The target is an antibiotic biosynthesis monooxygenase from Actinomycetes.

Target sequence: MLVVNRFQVTDVEVFRADARAALKALSARPGFVAGHCGGSVDEEETWVLVTRWDSVGSYRRALSAYDVKMYATPLLARALPEASAFEVNLEAGPDGDVVEHDSDRSAQPWRGSTDDGAARR

Starting sequence of the 67-residue minibinder: SEDEEEDKRLFKKYKKIHQKLVEKLMKLKAKLEKSGGNDPELMKEYDEVEAAIFEVKDILIALKNRN

All structures and outcomes described here come from prediction rather than measurement, and real binding may differ.

Against the target, the H18M mutant is predicted to perform worse than the starting design, which remains the incumbent. H18, on the binder's first helix, makes a hydrogen bond to the backbone of target A77. Methionine has no polar group to replace it and only grazes that residue. Binder E50 gains a hydrogen bond to target T73, but binder K29 loses its packing against target P74, and binder F54 comes away from target L76 and A77. The histidine probably helps hold its neighbors in place.

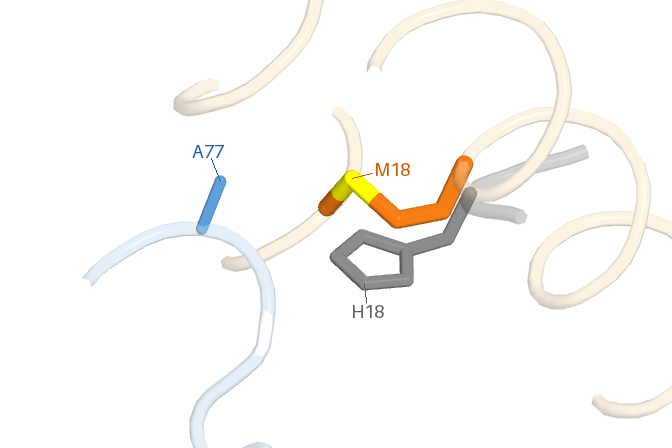
H18M beside target A77, with the old side chain in gray, the new one in orange and the target's residues in blue. In every panel, a dashed line is a polar contact in that particular model; some don't hold up in repeat predictions, and the text doesn't count them.

The L32G/K57M mutant is expected to associate with the target less readily than the incumbent. Glycine removes the first-helix leucine that rested against target M70, leaving only glancing contact with M70 and Y66. On the second helix, K57 donated hydrogen bonds to the backbone of target L76 and A79, whereas methionine simply leans on A77. The salt bridge from binder E50 to target R121 also goes. Either mutation could account for the decline, and neither is kept.

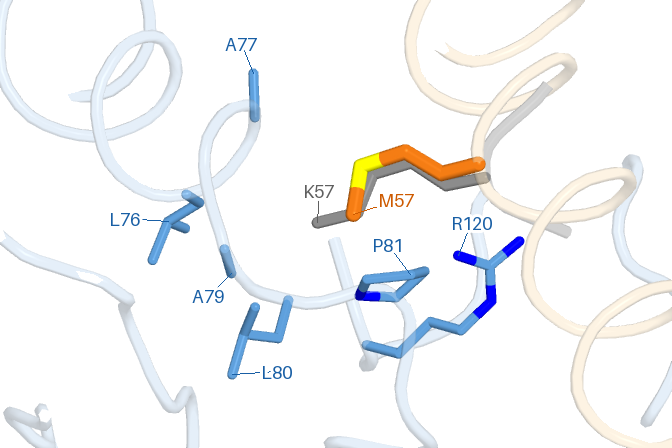
K57M with target L76, A77, A79, L80, P81 and R120.

Swap in K29R and the binder ends up with about the same predicted binding as the incumbent. The lysine, on the first helix, lies across target M70 and P74. Arginine keeps the M70 packing and adds a hydrogen bond to that residue's backbone, but gives up P74. The gain and the loss may roughly cancel, and the lysine stays.

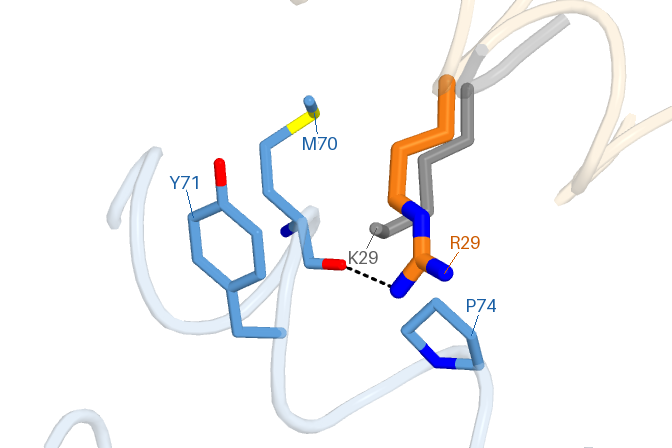
K29R with target M70, Y71 and P74.

Think of E33F/M43Q as a large downgrade to predicted binding. In the incumbent, E33 on the first helix only brushes target M70 and Y71, while M43 on the second sits against target Y66. The mutant cannot be placed reliably on the target, so there are no new contacts to interpret. A bulky ring at 33 might crowd the interface, or a polar glutamine might be a poor partner for the tyrosine, but this pair cannot separate those possibilities. Both mutations are dropped.

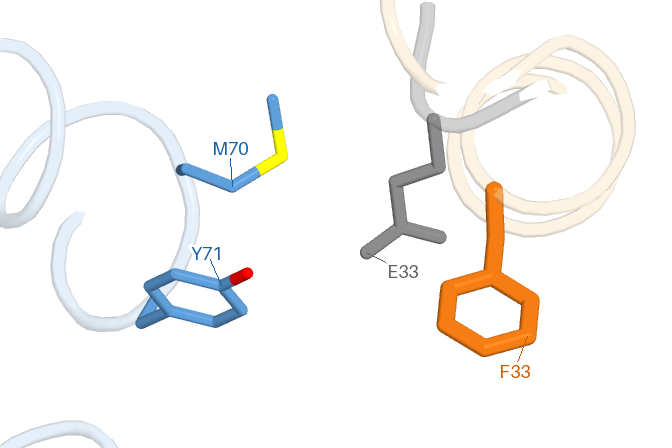
E33F with target M70 and Y71.

It would seem that K29M leaves predicted affinity for the target much lower. Methionine still meets target M70 but loses P74, and the changes spread to the other helix: binder F54 leaves target L76, and binder K57 loses its hydrogen bonds to the backbone of target L76 and A79. New contact between binder V22 and target A77 does not compensate. Arginine also lost P74 and was tolerated, which suggests that the positive charge or hydrogen-bonding tip matters at 29. The incumbent stands.

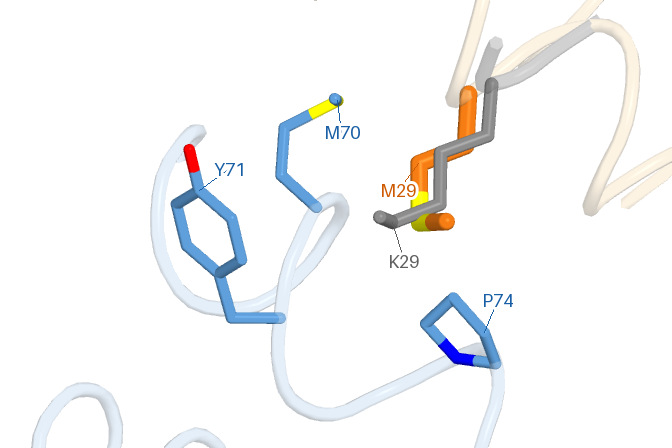
K29M with target M70, Y71 and P74.

The Y46F mutant performs better against the target than the incumbent in the prediction. Y46, on the binder's second helix, lies against target K69 and M70 and makes a hydrogen bond to the K69 backbone. Phenylalanine gives up that bond and keeps the ring against K69. A shorter contact list does not explain the gain, though a partly buried hydroxyl may cost more in lost contact with water than its hydrogen bond repays. Y46F is carried forward as the new incumbent.

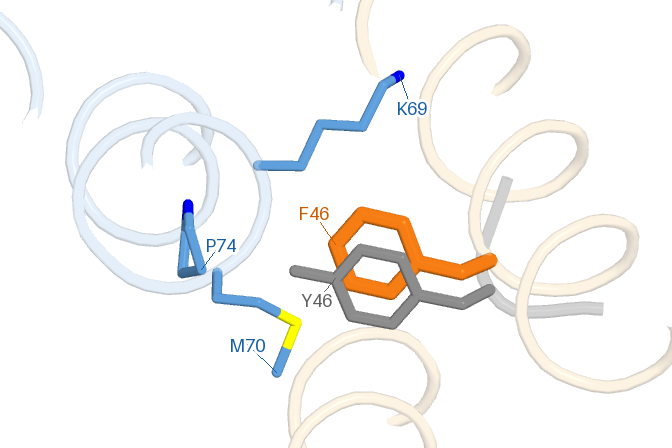
Y46F with target K69, M70 and P74.

With K29R added to this background, the binder is expected to associate less readily than the incumbent. As before, arginine trades packing against target P74 for a hydrogen bond to the M70 backbone. This time binder E50 also loses its salt bridge with target K69 and gains a hydrogen bond to target T73. That lost charge pair may be why a previously neutral mutation now costs something. K29 is retained, and the comparison shows that an outcome need not transfer between closely related designs.

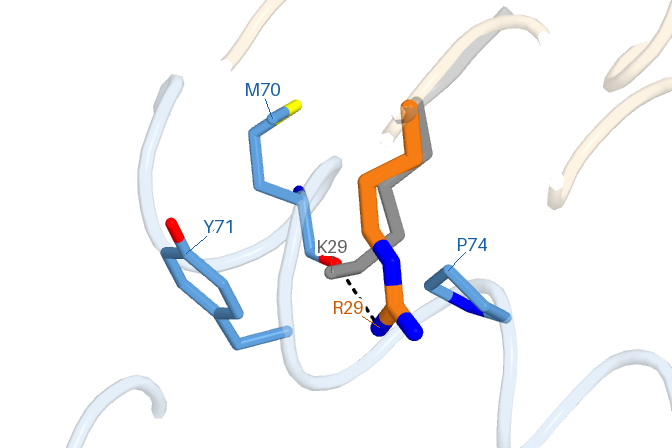
K29R in the Y46F background, with target M70, Y71 and P74.

Introduce M26A and the result is a weaker predicted binder. In the incumbent, M26 reaches from the first helix to target P74, while alanine is too short to keep any lasting contact. Binder K29 also loses P74, binder E33 loses a hydrogen bond to target Y71, and the bridge from binder E50 to target K69 breaks. The methionine appears both to cover the proline ring and to steady the surrounding interface, and it stays.

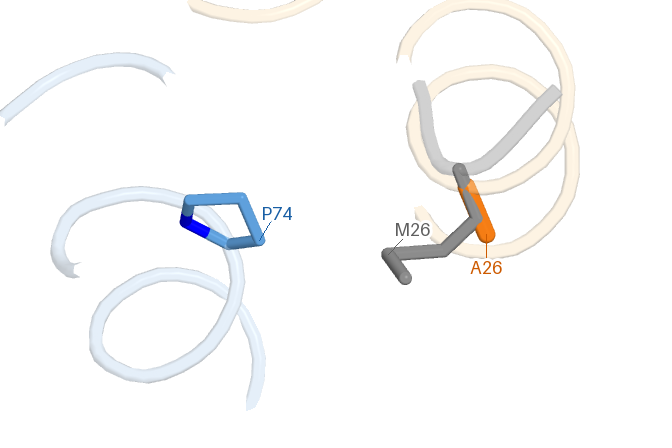
M26A with target P74.

F46D amounts to a downgrade in computed binding. The aspartate forms a salt bridge with target K69, replacing the ring that lay along that lysine, and binder L25 loses contact with target P74. Binder D47 and E50 already offer K69 negative charge, so another acid may add little while sacrificing nonpolar surface. With phenylalanine ahead of both tyrosine and aspartate, this position seems to prefer a plain hydrophobic ring. F46 is kept.

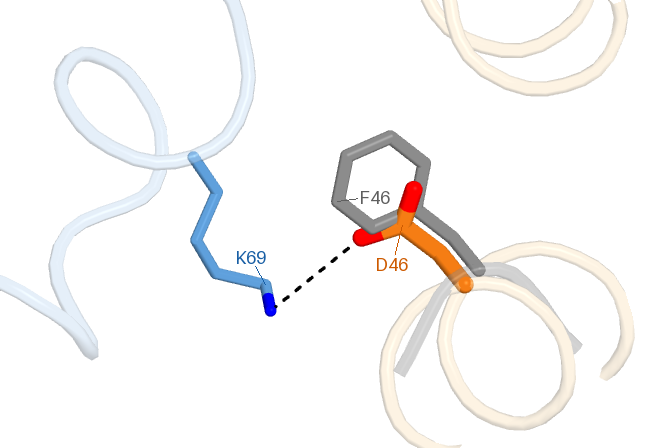
F46D with target K69.

G37F appears to leave modelled affinity far lower. G37 sits in the loop between the binder's helices and makes only marginal contact with target Y66. With phenylalanine there, no dependable bound arrangement emerges, so contacts cannot explain the result. Glycine can adopt backbone angles that other residues resist, and the ring may disturb the turn or collide with the target. The incumbent is unchanged.

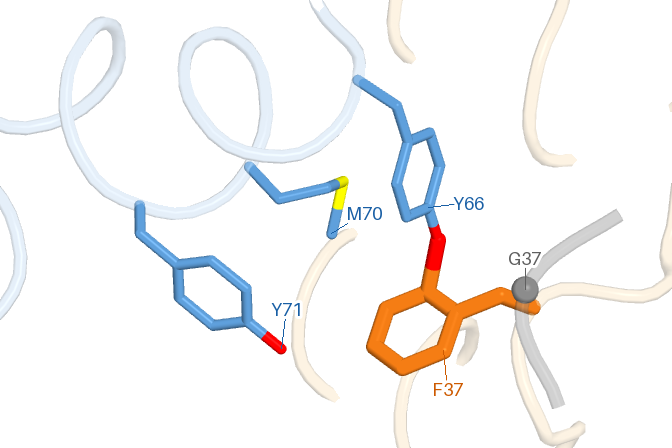
G37F with target Y66, M70 and Y71.

Against the target, the F54E mutant is predicted to perform on a par with the incumbent. F54, on the second helix, contacts target T73, L76, A77 and R121, and glutamate holds on to none of them. Binder K57 also loses its hydrogen bond to the backbone of target A79. Meanwhile, binder V22 settles against target A77, and binder K29 gains a hydrogen bond to the backbone of target M70. These first-helix gains may offset the losses, so the ring looks dispensable despite its broad footprint. The mutation is not adopted.

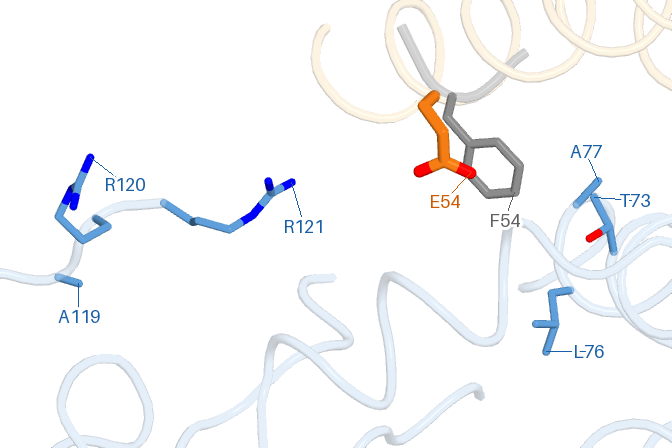
F54E with target T73, L76, A77, A119, R120 and R121.

The L32Y/K57N mutant is computed to associate far less readily than the incumbent. Tyrosine keeps the leucine's contact with target M70 and adds Y66. Asparagine, much shorter than lysine, loses the hydrogen bonds to the backbone of target L76 and A79 and only skims P81. Binder M26 also leaves target P74, and binder F54 leaves target L76 and R121. Both mutants that replace K57 fare worse, which is consistent with an anchoring role, but both also change L32, so the cause remains unresolved. Neither mutation is kept.

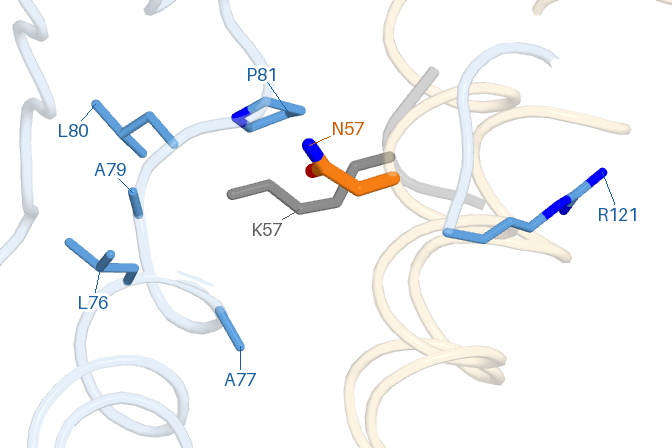
K57N with target L76, A77, A79, L80, P81 and R121.

Put in I61T and the design becomes a stronger predicted binder. I61, toward the end of the second helix, rests against P81 and E82 in a target loop. Threonine preserves that packing and adds hydrogen bonds to the backbone of both residues. It branches at the same carbon as isoleucine, so it plausibly keeps the fit while giving the loop's exposed backbone a polar partner. The incumbent now carries Y46F/I61T.

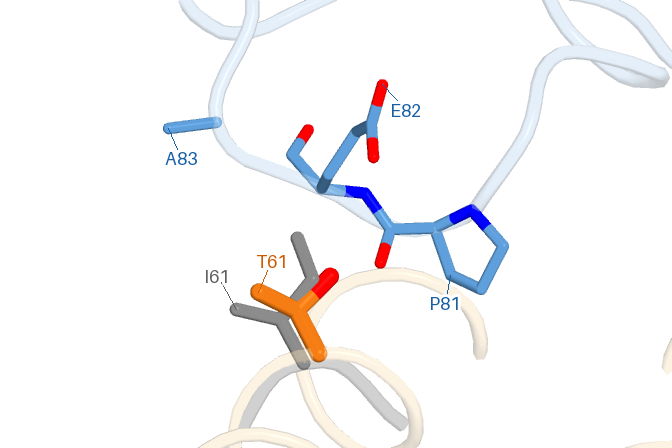
I61T with target P81, E82 and A83.

Consider F46N/I53W a severe downgrade to expected binding. In this incumbent, F46 lies against target K69 and M70, and I53, further along the second helix, meets target A77. The prediction finds no convincing placement for the mutant. Losing the ring at 46 fits the earlier decline with aspartate, and tryptophan may be too large for the space at 53, but their separate effects are unknown. Both mutations are discarded.

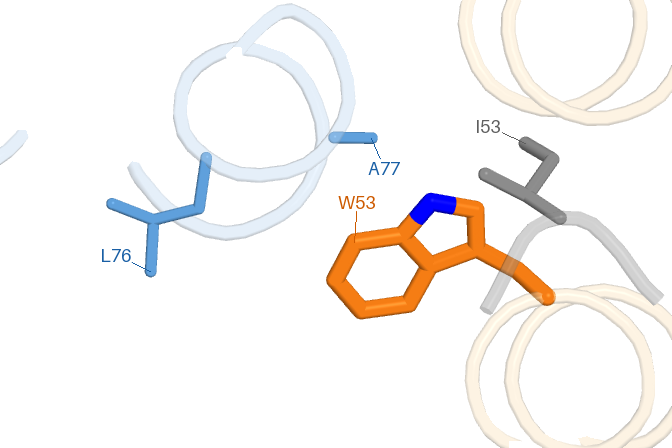
I53W with target L76 and A77.

E33L/F54W would seem to leave predicted affinity higher. Leucine exchanges the glutamate's hydrogen bond to target Y71 for nonpolar contact with M70, which binder L32 and F46 also touch. Tryptophan meets target L76 and A77 just as the phenylalanine does in this incumbent, but with a larger ring. Binder K29 gains a hydrogen bond to the backbone of target M70 and leaves P74. Better burial of these hydrophobic surfaces is a reasonable explanation, although neither mutation can be credited alone. Both join the incumbent.

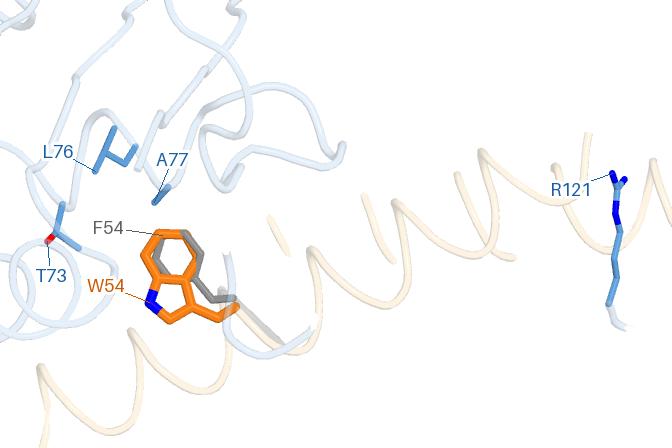
F54W with target T73, L76, A77 and R121.

The K64H mutant is predicted to perform worse against the target than the incumbent. K64, near the binder's C-terminus, forms a salt bridge with target E82 while sitting close to the like charge of target R6. Histidine, shorter and mostly uncharged, keeps no consistent contact with the target. The salt bridge is apparently worth more than relief from the repulsion, so K64 stays.

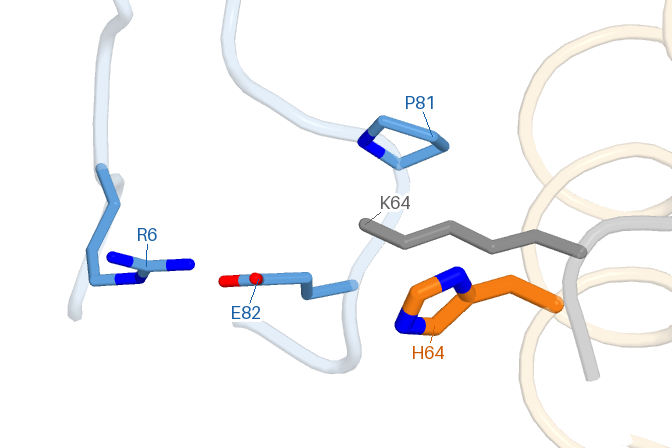
K64H with target R6, P81 and E82.

The best design overall is E33L/Y46F/F54W/I61T. It has a confidently modelled interface and is predicted to bind far better than the starting design.

Final sequence: SEDEEEDKRLFKKYKKIHQKLVEKLMKLKAKLLKSGGNDPELMKEFDEVEAAIWEVKDILTALKNRN

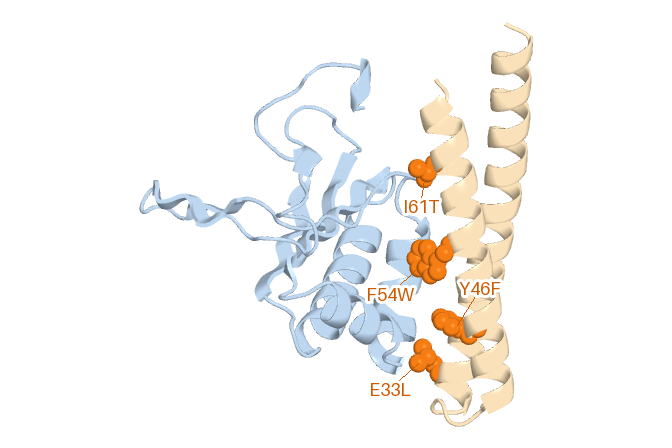
The whole final complex, with the target in pale blue, the binder in pale orange and the side chains that differ from the start as orange spheres.

The predictions favor a binder that covers the target's helical surface from Y66 to R78 with hydrophobic side chains and meets the following loop with well-placed polar groups. Around target Y66, K69 and M70, the cover comes from binder L32, L33, M43 and F46, with phenylalanine the best residue tried at 46. Binder L25 and M26 cover target P74, and M26 needs more reach than alanine offers. Binder V22 meets target R78, I53 and W54 share target A77, and L60 meets target P81. Position 54 looks permissive, since glutamate is tolerated and tryptophan improves the design in combination with L33.

The favored polar contacts are largely with the target's backbone: binder H18 to A77, K29 to M70, K57 to L76 and A79, and T61 to P81 and E82. Charge pairs complete the interface, with binder D47 and E50 facing target K69 and binder K64 facing target E82. The predictions argue against methionine at 18 or 29, an acid at 46, histidine at 64 and a bulky ring in place of loop G37. Replacing L32 or K57, putting phenylalanine at 33, making 43 polar and enlarging 53 also call for caution, though that evidence comes only from paired mutations.